Engineer: What is the target, and where does the binder sit? The target is a PIN domain-containing protein from Euryarchaeota, possibly one domain of a longer chain. The binder is a nanobody, numbered sequentially rather than by an antibody scheme.
Target sequence: MIVLDASVIIDSLLPKMRDRYKKSSELLETVSKRGIAIHAPMILKIELASVLSRKKGANIVRRFVDELISEIELISEENLVVAAYNLAFEVKGRAVDLYYITATKLTGSILITNDKIMAKNANKCGVEAYYLIEEFDDVLKRIKEISELS
Starting nanobody: QVQLQQSGGGLVQAGGSLRLSCAASGRGYGTGYIGWFRQAPGKEREFVGGIRSVGDVTTYADSVRGRFTISRDDAKATVYLQMNSLKPEDTAVYYCATLRIFYTPGSREGYRIWGQGTQVTVSS

Computed backbone of the complex, before any changes:
């Protein structure tokens, strides 16, 4: 199983991001074709809506976000908040990072992100995490290994 | 269920213009990406271009760039293919299709819901 954050999904939608777009869209297609479960904290829905609504009207964005999250196993903050709160005292990180790190630990997943800070913070917590942009080949290798174990 | 209803084809002289429509109905109006394809007699179906509903990102095959324009009317849940400066080699059945979430536009297996097809004939 894997955890993805909003950065990977957003970059996969924007061809102007060039290398980030290519890597993110290829990752998502690979994960989908291999049937690998994607998990994320519920805050992902808010993050996607916030970013995407800047360019399009609410009805279109709401429908598109609903489609995106239908492919993702969302974990409610109720199931994450206590562990994320305790983690805040061990690692200096942003609140969003702590939710993603906690979700990754809870599901026994790996974390894949286009946010270098999130990846660093996750690794400090003992979570297997990758900054996709610089570790793309390693990520694809890990994805193939995960799919072969299922 | 999503259905794609196409309209707007026909016969036109070389140099002329046509606009094709692809109207989505049912659940999931014009999801993340609508692609246009065409198939000439005896040839394989080829990508023409497409549009992503969020971000208004359009892409075009090299053979139609500058001549074809794809646009979207969100209120009508309809995608349009405006074809200008038509040539006899543009003669084909044109299809619209929805791309599955997380598939790339280049992945043919990612297009699972297809319109019924619209004949375009360009005479010399």
């Amino acid at each position: 199983m894997i955890v993805l954050d909003a950065s990977v999904i957003i970059d996969s939608l924007l061809p102007k991001m060039r290398d980030r777009y290519k890597k993110s869209s290829e990752l998502l297609e690979t994960v989908s074709k291999r049937g690998i479960a994607i998990h994320a904290p519920m805050i992902l829905k808010i993050e996607l809506a916030s970013v995407l609504s800047r360019k399009k009207g609410a009805n279109i964005v709401r429908r598109f976000v609903d489609e995106l999250i239908s492919e993702i196993e969302l974990i409610s903050e109720e199931n994450l908040v206590v562990a994320a709160y305790n983690l805040a005292f061990e690692v200096k990180g942003r609140a969003v990072d702590l939710y993603y790190i906690t979700a990754t630990k809870l599901t026994g997943s790996i974390l894949i992100t286009n946010d270098k800070i999130m990846a660093k913070n996750a690794n400090k917590c003992g979570v297997e995490a990758y900054y996709l942009i610089e570790e793309f080949d390693d990520v694809l290798k890990r994805i193939k290994e995960i799919s072969e174990l299922s | 269920q999503v259905q794609l209803q196409q309209s707007g084809g026909g016969l036109v002289q070389a140099g002329g213009s046509l606009r094709l429509s692809c109207a989505a109905s049912g659940r999931g109006y014009g999801t993340g990406y609508i692609g246009w394809f065409r198939q000439a007699p005896g040839k394989e179906r080829e990508f023409v271009g497409g549009i992503r509903s969020v971000g208004d990102v359009t892409t075009y095959a090299d053979s139609v760039r500058g001549r074809f324009t794809i646009s979207r009317d969100d209120a009508k849940a309809t995608v349009y293919l405006q074809m200008n400066s038509l040539k006899p080699e543009d003669t084909a059945v044109y299809y619209c299709a929805t791309l599955r979430i997380f598939y790339t536009p280049g992945s043919r297996e990612g297009y699972r819901i297809w319109g019924q097809g619209t004949q375009v004939t360009v005479s010399s």

Analyst: PIN domains are best known from RNA-cutting enzymes. The site is mostly helical, with a greasy patch around the target's I9, L28, I38, L68 and I72. Charged residues surround it: acidic E29, D66, E67 and E71, basic K33, K55, K56 and R63. In the starting model, the binder's F102 and I101 in CDR3 cover greasy surface, while D56 in CDR2 and framework D74 pair with the target's K56. Structures and binding effects alike come from a prediction model's scoring of the interface, not from measurement.

Engineer: Trial 1 is Y29H, in CDR1. What happens?

Analyst: The predicted effect is positive, so Y29H joins the parent. Y29 lies against the target's R63; H29 lies instead against D66 and E67. A smaller, more polar ring that can carry positive charge plausibly suits this acidic spot better. R52 also gains contact with the target's F64, though T104 loses a backbone hydrogen bond to E29.

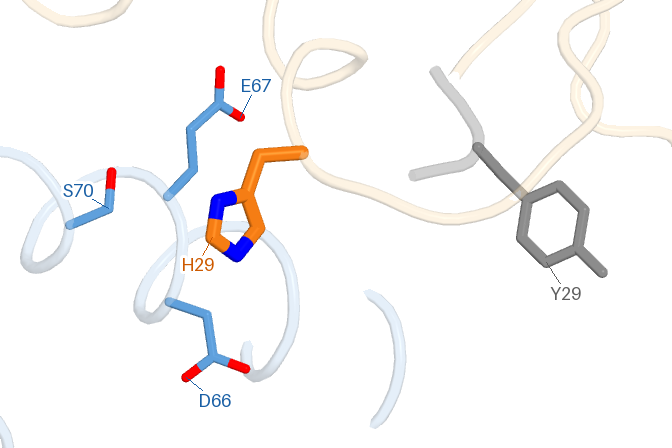
Y29H, with the old side chain in gray, the new one in orange and the target's D66, E67 and S70 in blue. In every panel, a dashed line is a polar contact in that particular model; the text goes by what most predictions agree on, which may be fewer bonds.

Engineer: Trial 2 moves to CDR3 with L99G. How does it compare with the parent?

Analyst: The predicted effect is strongly negative, and the parent stands. L99 itself only grazes the target's E67, and G99 touches nothing steadily. Around it, H29 loses D66 and E67, and I101 loses E67. T31 and R100 pick up new contacts with E67 and E71, evidently without compensating. Since L99 does so little directly, its value may lie in supporting the loop, but the contacts don't prove that.

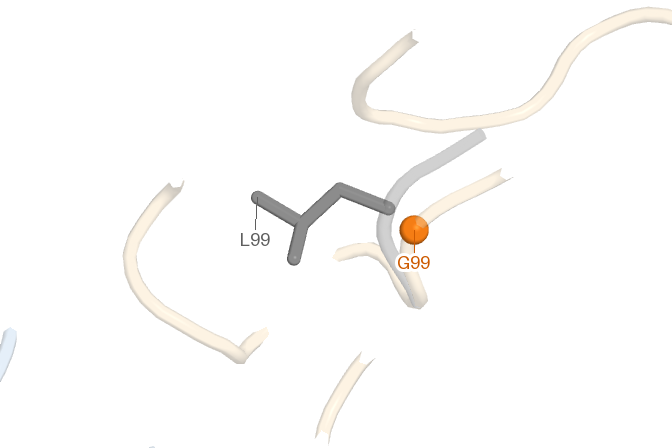
L99G, where no target residue is close enough to be drawn.

Engineer: Trial 3 is P105F, further along CDR3. Does the parent change?

Analyst: No; the predicted effect is negative. P105 makes only marginal contact with the target's Y21, and F105 finds no steady partner. The bulkier ring may disturb its surroundings: H29 loses D66, V54 loses L52 and T104 loses S25. Y33 does gain F64, and T104 regains its backbone hydrogen bond to E29.

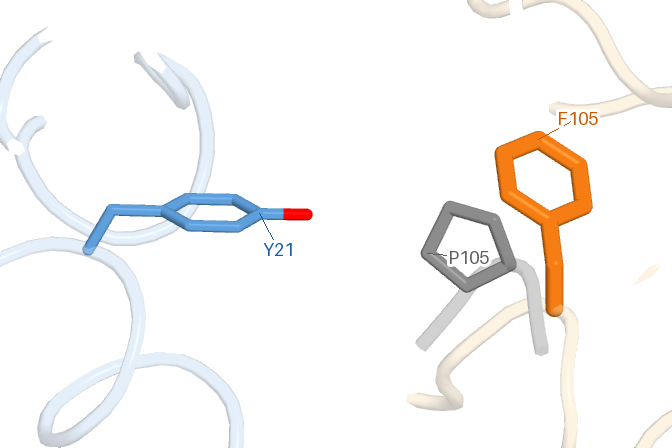
P105F, with the target's Y21.

Engineer: Trial 4 changes a central CDR3 residue, F102M. What does the model say?

Analyst: The predicted effect is strongly negative, and the parent is kept. F102 reaches the target's I9, L28, I38, E71 and I72, and its backbone pairs with that of E29. M102 keeps L28, E71 and I72 but loses I9, I38 and the backbone pairing. Methionine is greasy too, so the likely shortfall is the flat aromatic ring. New polar contacts from H29 to E67 and from R100 to E71 don't make up for it.

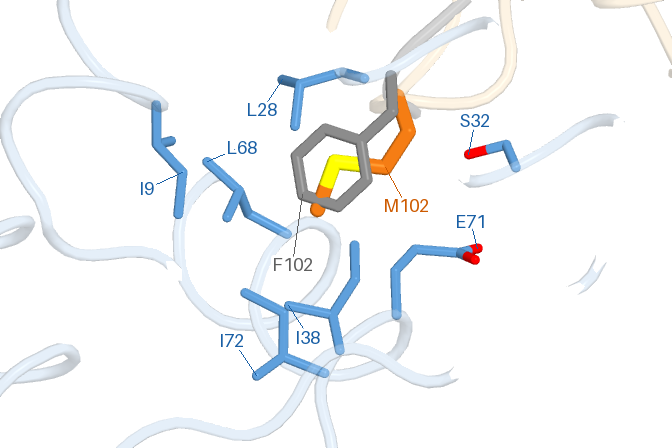
F102M, with the target's I9, L28, S32, I38, L68, E71 and I72.

Engineer: Trial 5 stays at that position with F102N. Where does it land?

Analyst: Again the predicted effect is strongly negative, leaving the parent unchanged. The model doesn't settle on a reliable placement for this variant, so its contacts can't be read. A small polar side chain is a poor match for the greasy surface F102 covers, which probably contributes.

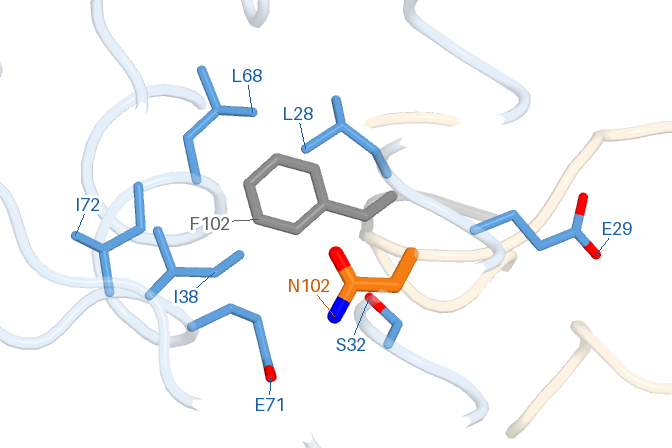
F102N laid onto the earlier design's pose, with the target's L28, E29, S32, I38, L68, E71 and I72.

Engineer: Trial 6 returns to CDR1 with T31D. What is the outcome?

Analyst: The predicted effect is positive, and the parent now carries Y29H/T31D. T31 merely brushes the target's E67, whereas D31 forms a salt bridge with R63. That opposite-charge pairing is the likely gain, despite D31 also sitting near the like-charged E67. G28 and S53 add backbone hydrogen bonds to R63 and K56, while Y103 loses its packing on E29.

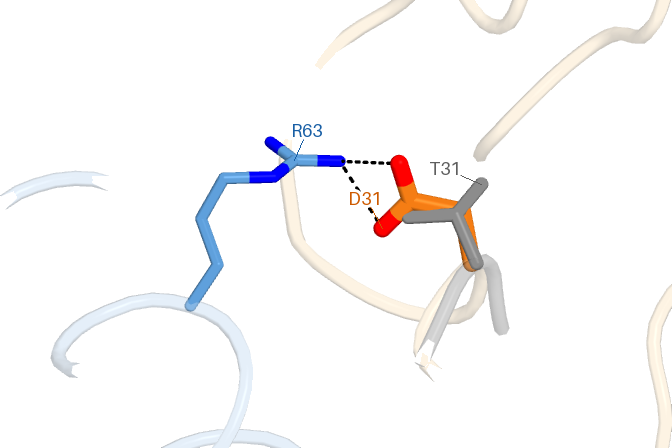
T31D, with the target's R63.

Engineer: Trial 7 is T104V, in CDR3. Any shift?

Analyst: The predicted effect is neutral, so the parent stays. T104 bonds to the target's E29 through both backbone and side chain. V104 gives up the side-chain bond but keeps the backbone one, still packs on E29 and adds S25. The retained backbone bond and the extra packing may offset the loss.

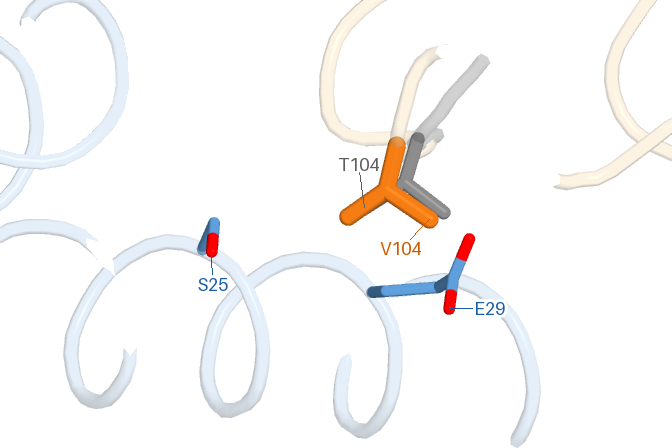
T104V, with the target's S25 and E29.

Engineer: Trial 8 revisits position 99 with L99E. How does glutamate fare?

Analyst: The predicted effect is strongly negative; the parent holds. This variant has no dependable modelled placement, so there are no contacts to compare. With glycine also far worse here, the model seems to want a greasy side chain at 99, even though L99 hardly meets the target.

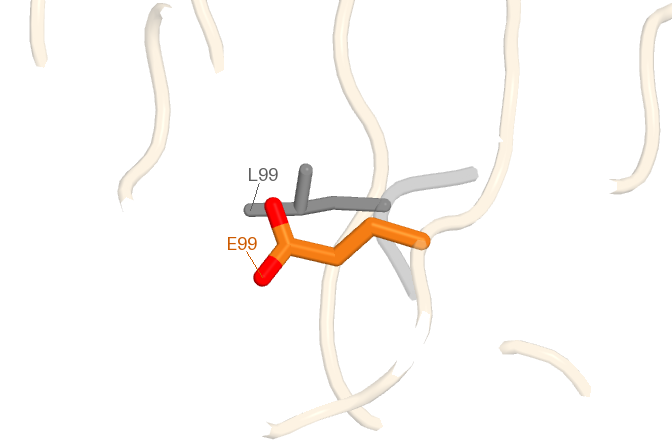
L99E, where no target residue is close enough to be drawn.

Engineer: Trial 9 is T104Y. Does a large aromatic side chain change the picture?

Analyst: It does, and the predicted effect is negative, so T104 remains in the parent. Y104 keeps the backbone hydrogen bond to the target's E29, packs on S25, E26 and E29, and bonds through its side chain to the backbone of E26. More local contact doesn't mean a better score. F102 loses L68, perhaps because the larger residue shifts the loop.

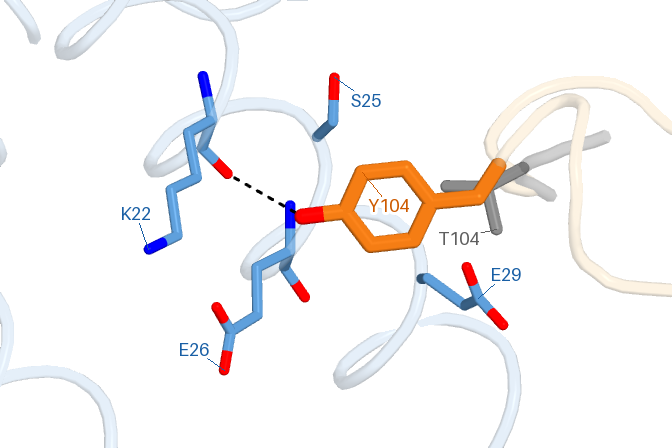
T104Y, with the target's K22, S25, E26 and E29.

Engineer: Trial 10 is Y103D, next door. What does that do?

Analyst: The predicted effect is negative, and the parent is unchanged. Y103 lies against the target's S32 and K33; D103 offers only a hydrogen bond to S32, with no salt bridge to K33. Losing the broad ring probably hurts. F102 also loses its backbone pairing with E29, which new contacts from H29, R52 and R100 don't offset.

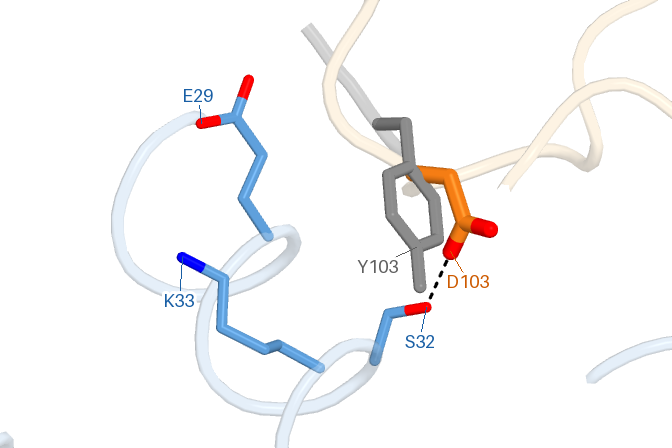
Y103D, with the target's E29, S32 and K33.

Engineer: Trial 11 is G32L, in CDR1. Does the added side chain pay off?

Analyst: No, the predicted effect is strongly negative, and G32 stays. Its backbone hydrogen-bonds to the target's E67. L32 swaps that for packing on R63, F64 and E67, while G28 loses its backbone bond to R63 and H29 loses D66. There may simply be too little room for a bulky side chain.

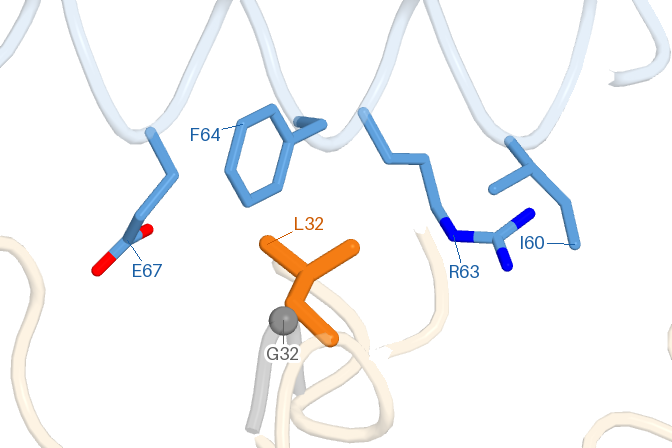
G32L, with the target's I60, R63, F64 and E67.

Engineer: Trial 12 is G55D, in CDR2. What is the result?

Analyst: The predicted effect is positive, making the parent Y29H/T31D/G55D. G55 barely meets the target's K56, and D55 has only light contact with L13, K55 and K56. No salt bridge is modelled, but a negative charge near two lysines may still help. Nearby, G30 gains a backbone hydrogen bond to E67, R52 bonds to the backbone of L13, and V54 reaches V61.

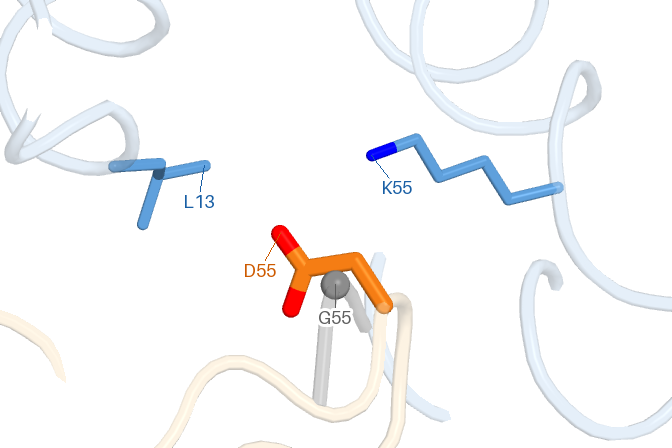
G55D, with the target's L13 and K55.

Engineer: Trial 13 is E109D, late in CDR3. Does shortening the side chain matter?

Analyst: Hardly; the predicted effect is neutral, and the parent remains. E109 forms a salt bridge with the target's K33, while the shorter D109 makes no steady contact. That salt bridge therefore seems to add little to the predicted binding.

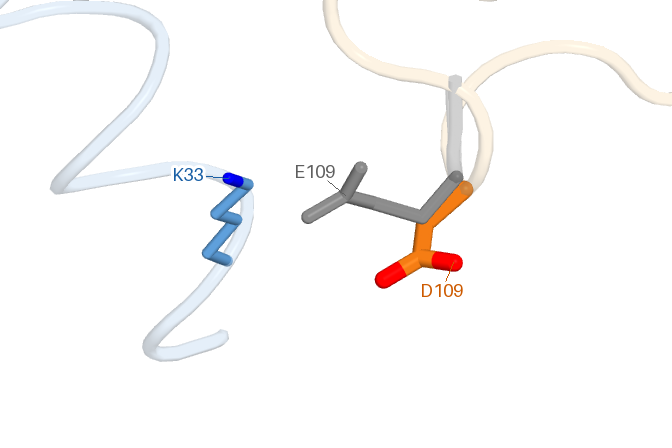
E109D, with the target's K33.

Engineer: Trial 14 is T104N. How does asparagine compare?

Analyst: The predicted effect is neutral, so T104 is kept. N104 reproduces the contacts with the target's E29: the backbone hydrogen bond, the side-chain bond and the packing. Two small polar side chains doing the same job fits the level result.

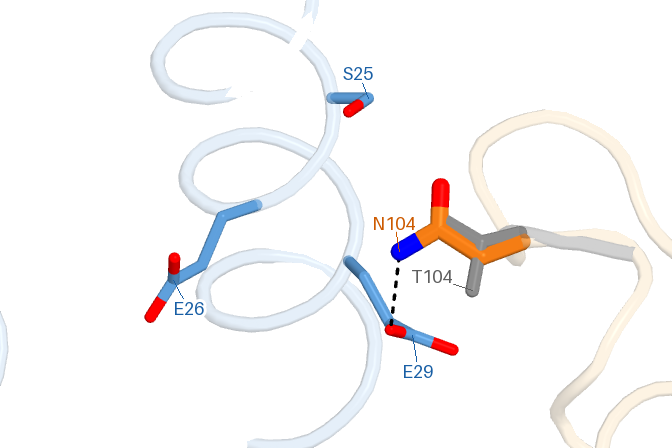
T104N, with the target's S25, E26 and E29.

Engineer: Trial 15 is F102Y. Does a hydroxyl on the ring make a difference?

Analyst: No clear one: the predicted effect is neutral, and the parent stands. Y102 loses the target's I9, I38 and I72 but keeps L28, L68, E71 and the backbone pairing with E29. Its side chain also bonds to the backbone of L68, which may balance the lost greasy contact.

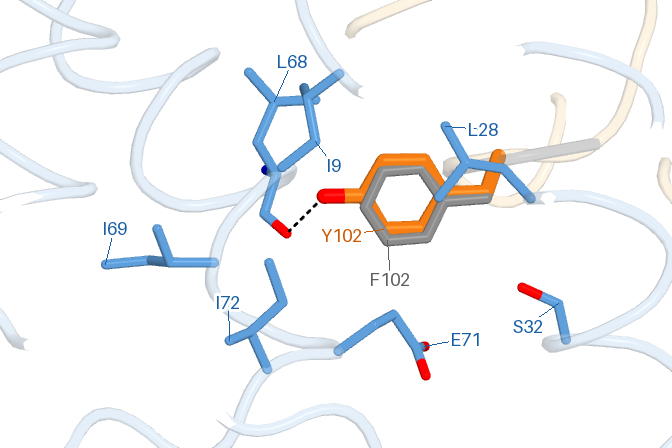
F102Y, with the target's I9, L28, S32, L68, I69, E71 and I72.

Engineer: Trial 16 is V57P, in CDR2. What follows from it?

Analyst: The predicted effect is negative, and V57 stays. P57 packs more firmly on the target's P15, yet S53 loses its backbone hydrogen bond to K56 and V54 loses V61. Proline's rigidity may disturb the loop, outweighing the local gain.

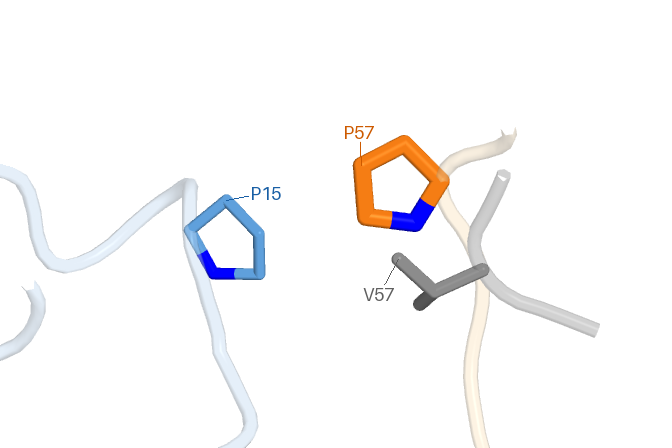
V57P, with the target's P15.

Engineer: Which design comes out best overall?

Analyst: The parent carrying Y29H/T31D/G55D, predicted to be far better than the start. Its modelled interface is confident, though whether it truly binds is unknown.
Best design: QVQLQQSGGGLVQAGGSLRLSCAASGRGHGDGYIGWFRQAPGKEREFVGGIRSVDDVTTYADSVRGRFTISRDDAKATVYLQMNSLKPEDTAVYYCATLRIFYTPGSREGYRIWGQGTQVTVSS

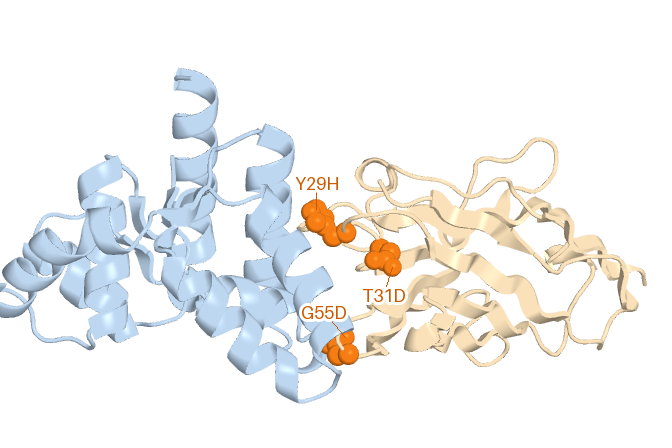
The whole complex, target in pale blue and binder in pale orange, with the side chains that differ from the start as orange spheres.

Engineer: So what does this target want from a binder?

Analyst: The predictions favor an aromatic residue at 102, over the greasy patch: phenylalanine and tyrosine score alike, while methionine and asparagine fall far behind. Beside it, tyrosine at 103 is preferred to aspartate. Position 104 accepts threonine, valine or asparagine, all keeping the backbone bond to the target's E29, but not bulky tyrosine.

Charge should match the neighborhood. Aspartate at 31 suits R63, histidine at 29 suits the acidic D66 and E67 better than tyrosine does, and aspartate at 55 is favored near K55 and K56, though its contacts are faint. Not every salt bridge counts, as 109 shows.

The model also favors keeping glycine at 32, leucine at 99, proline at 105 and valine at 57. The substitutions tried there score worse, even where they add contact. R52, V54, D56 and I101 also touch the target, but no trial changes them, so their importance remains untested.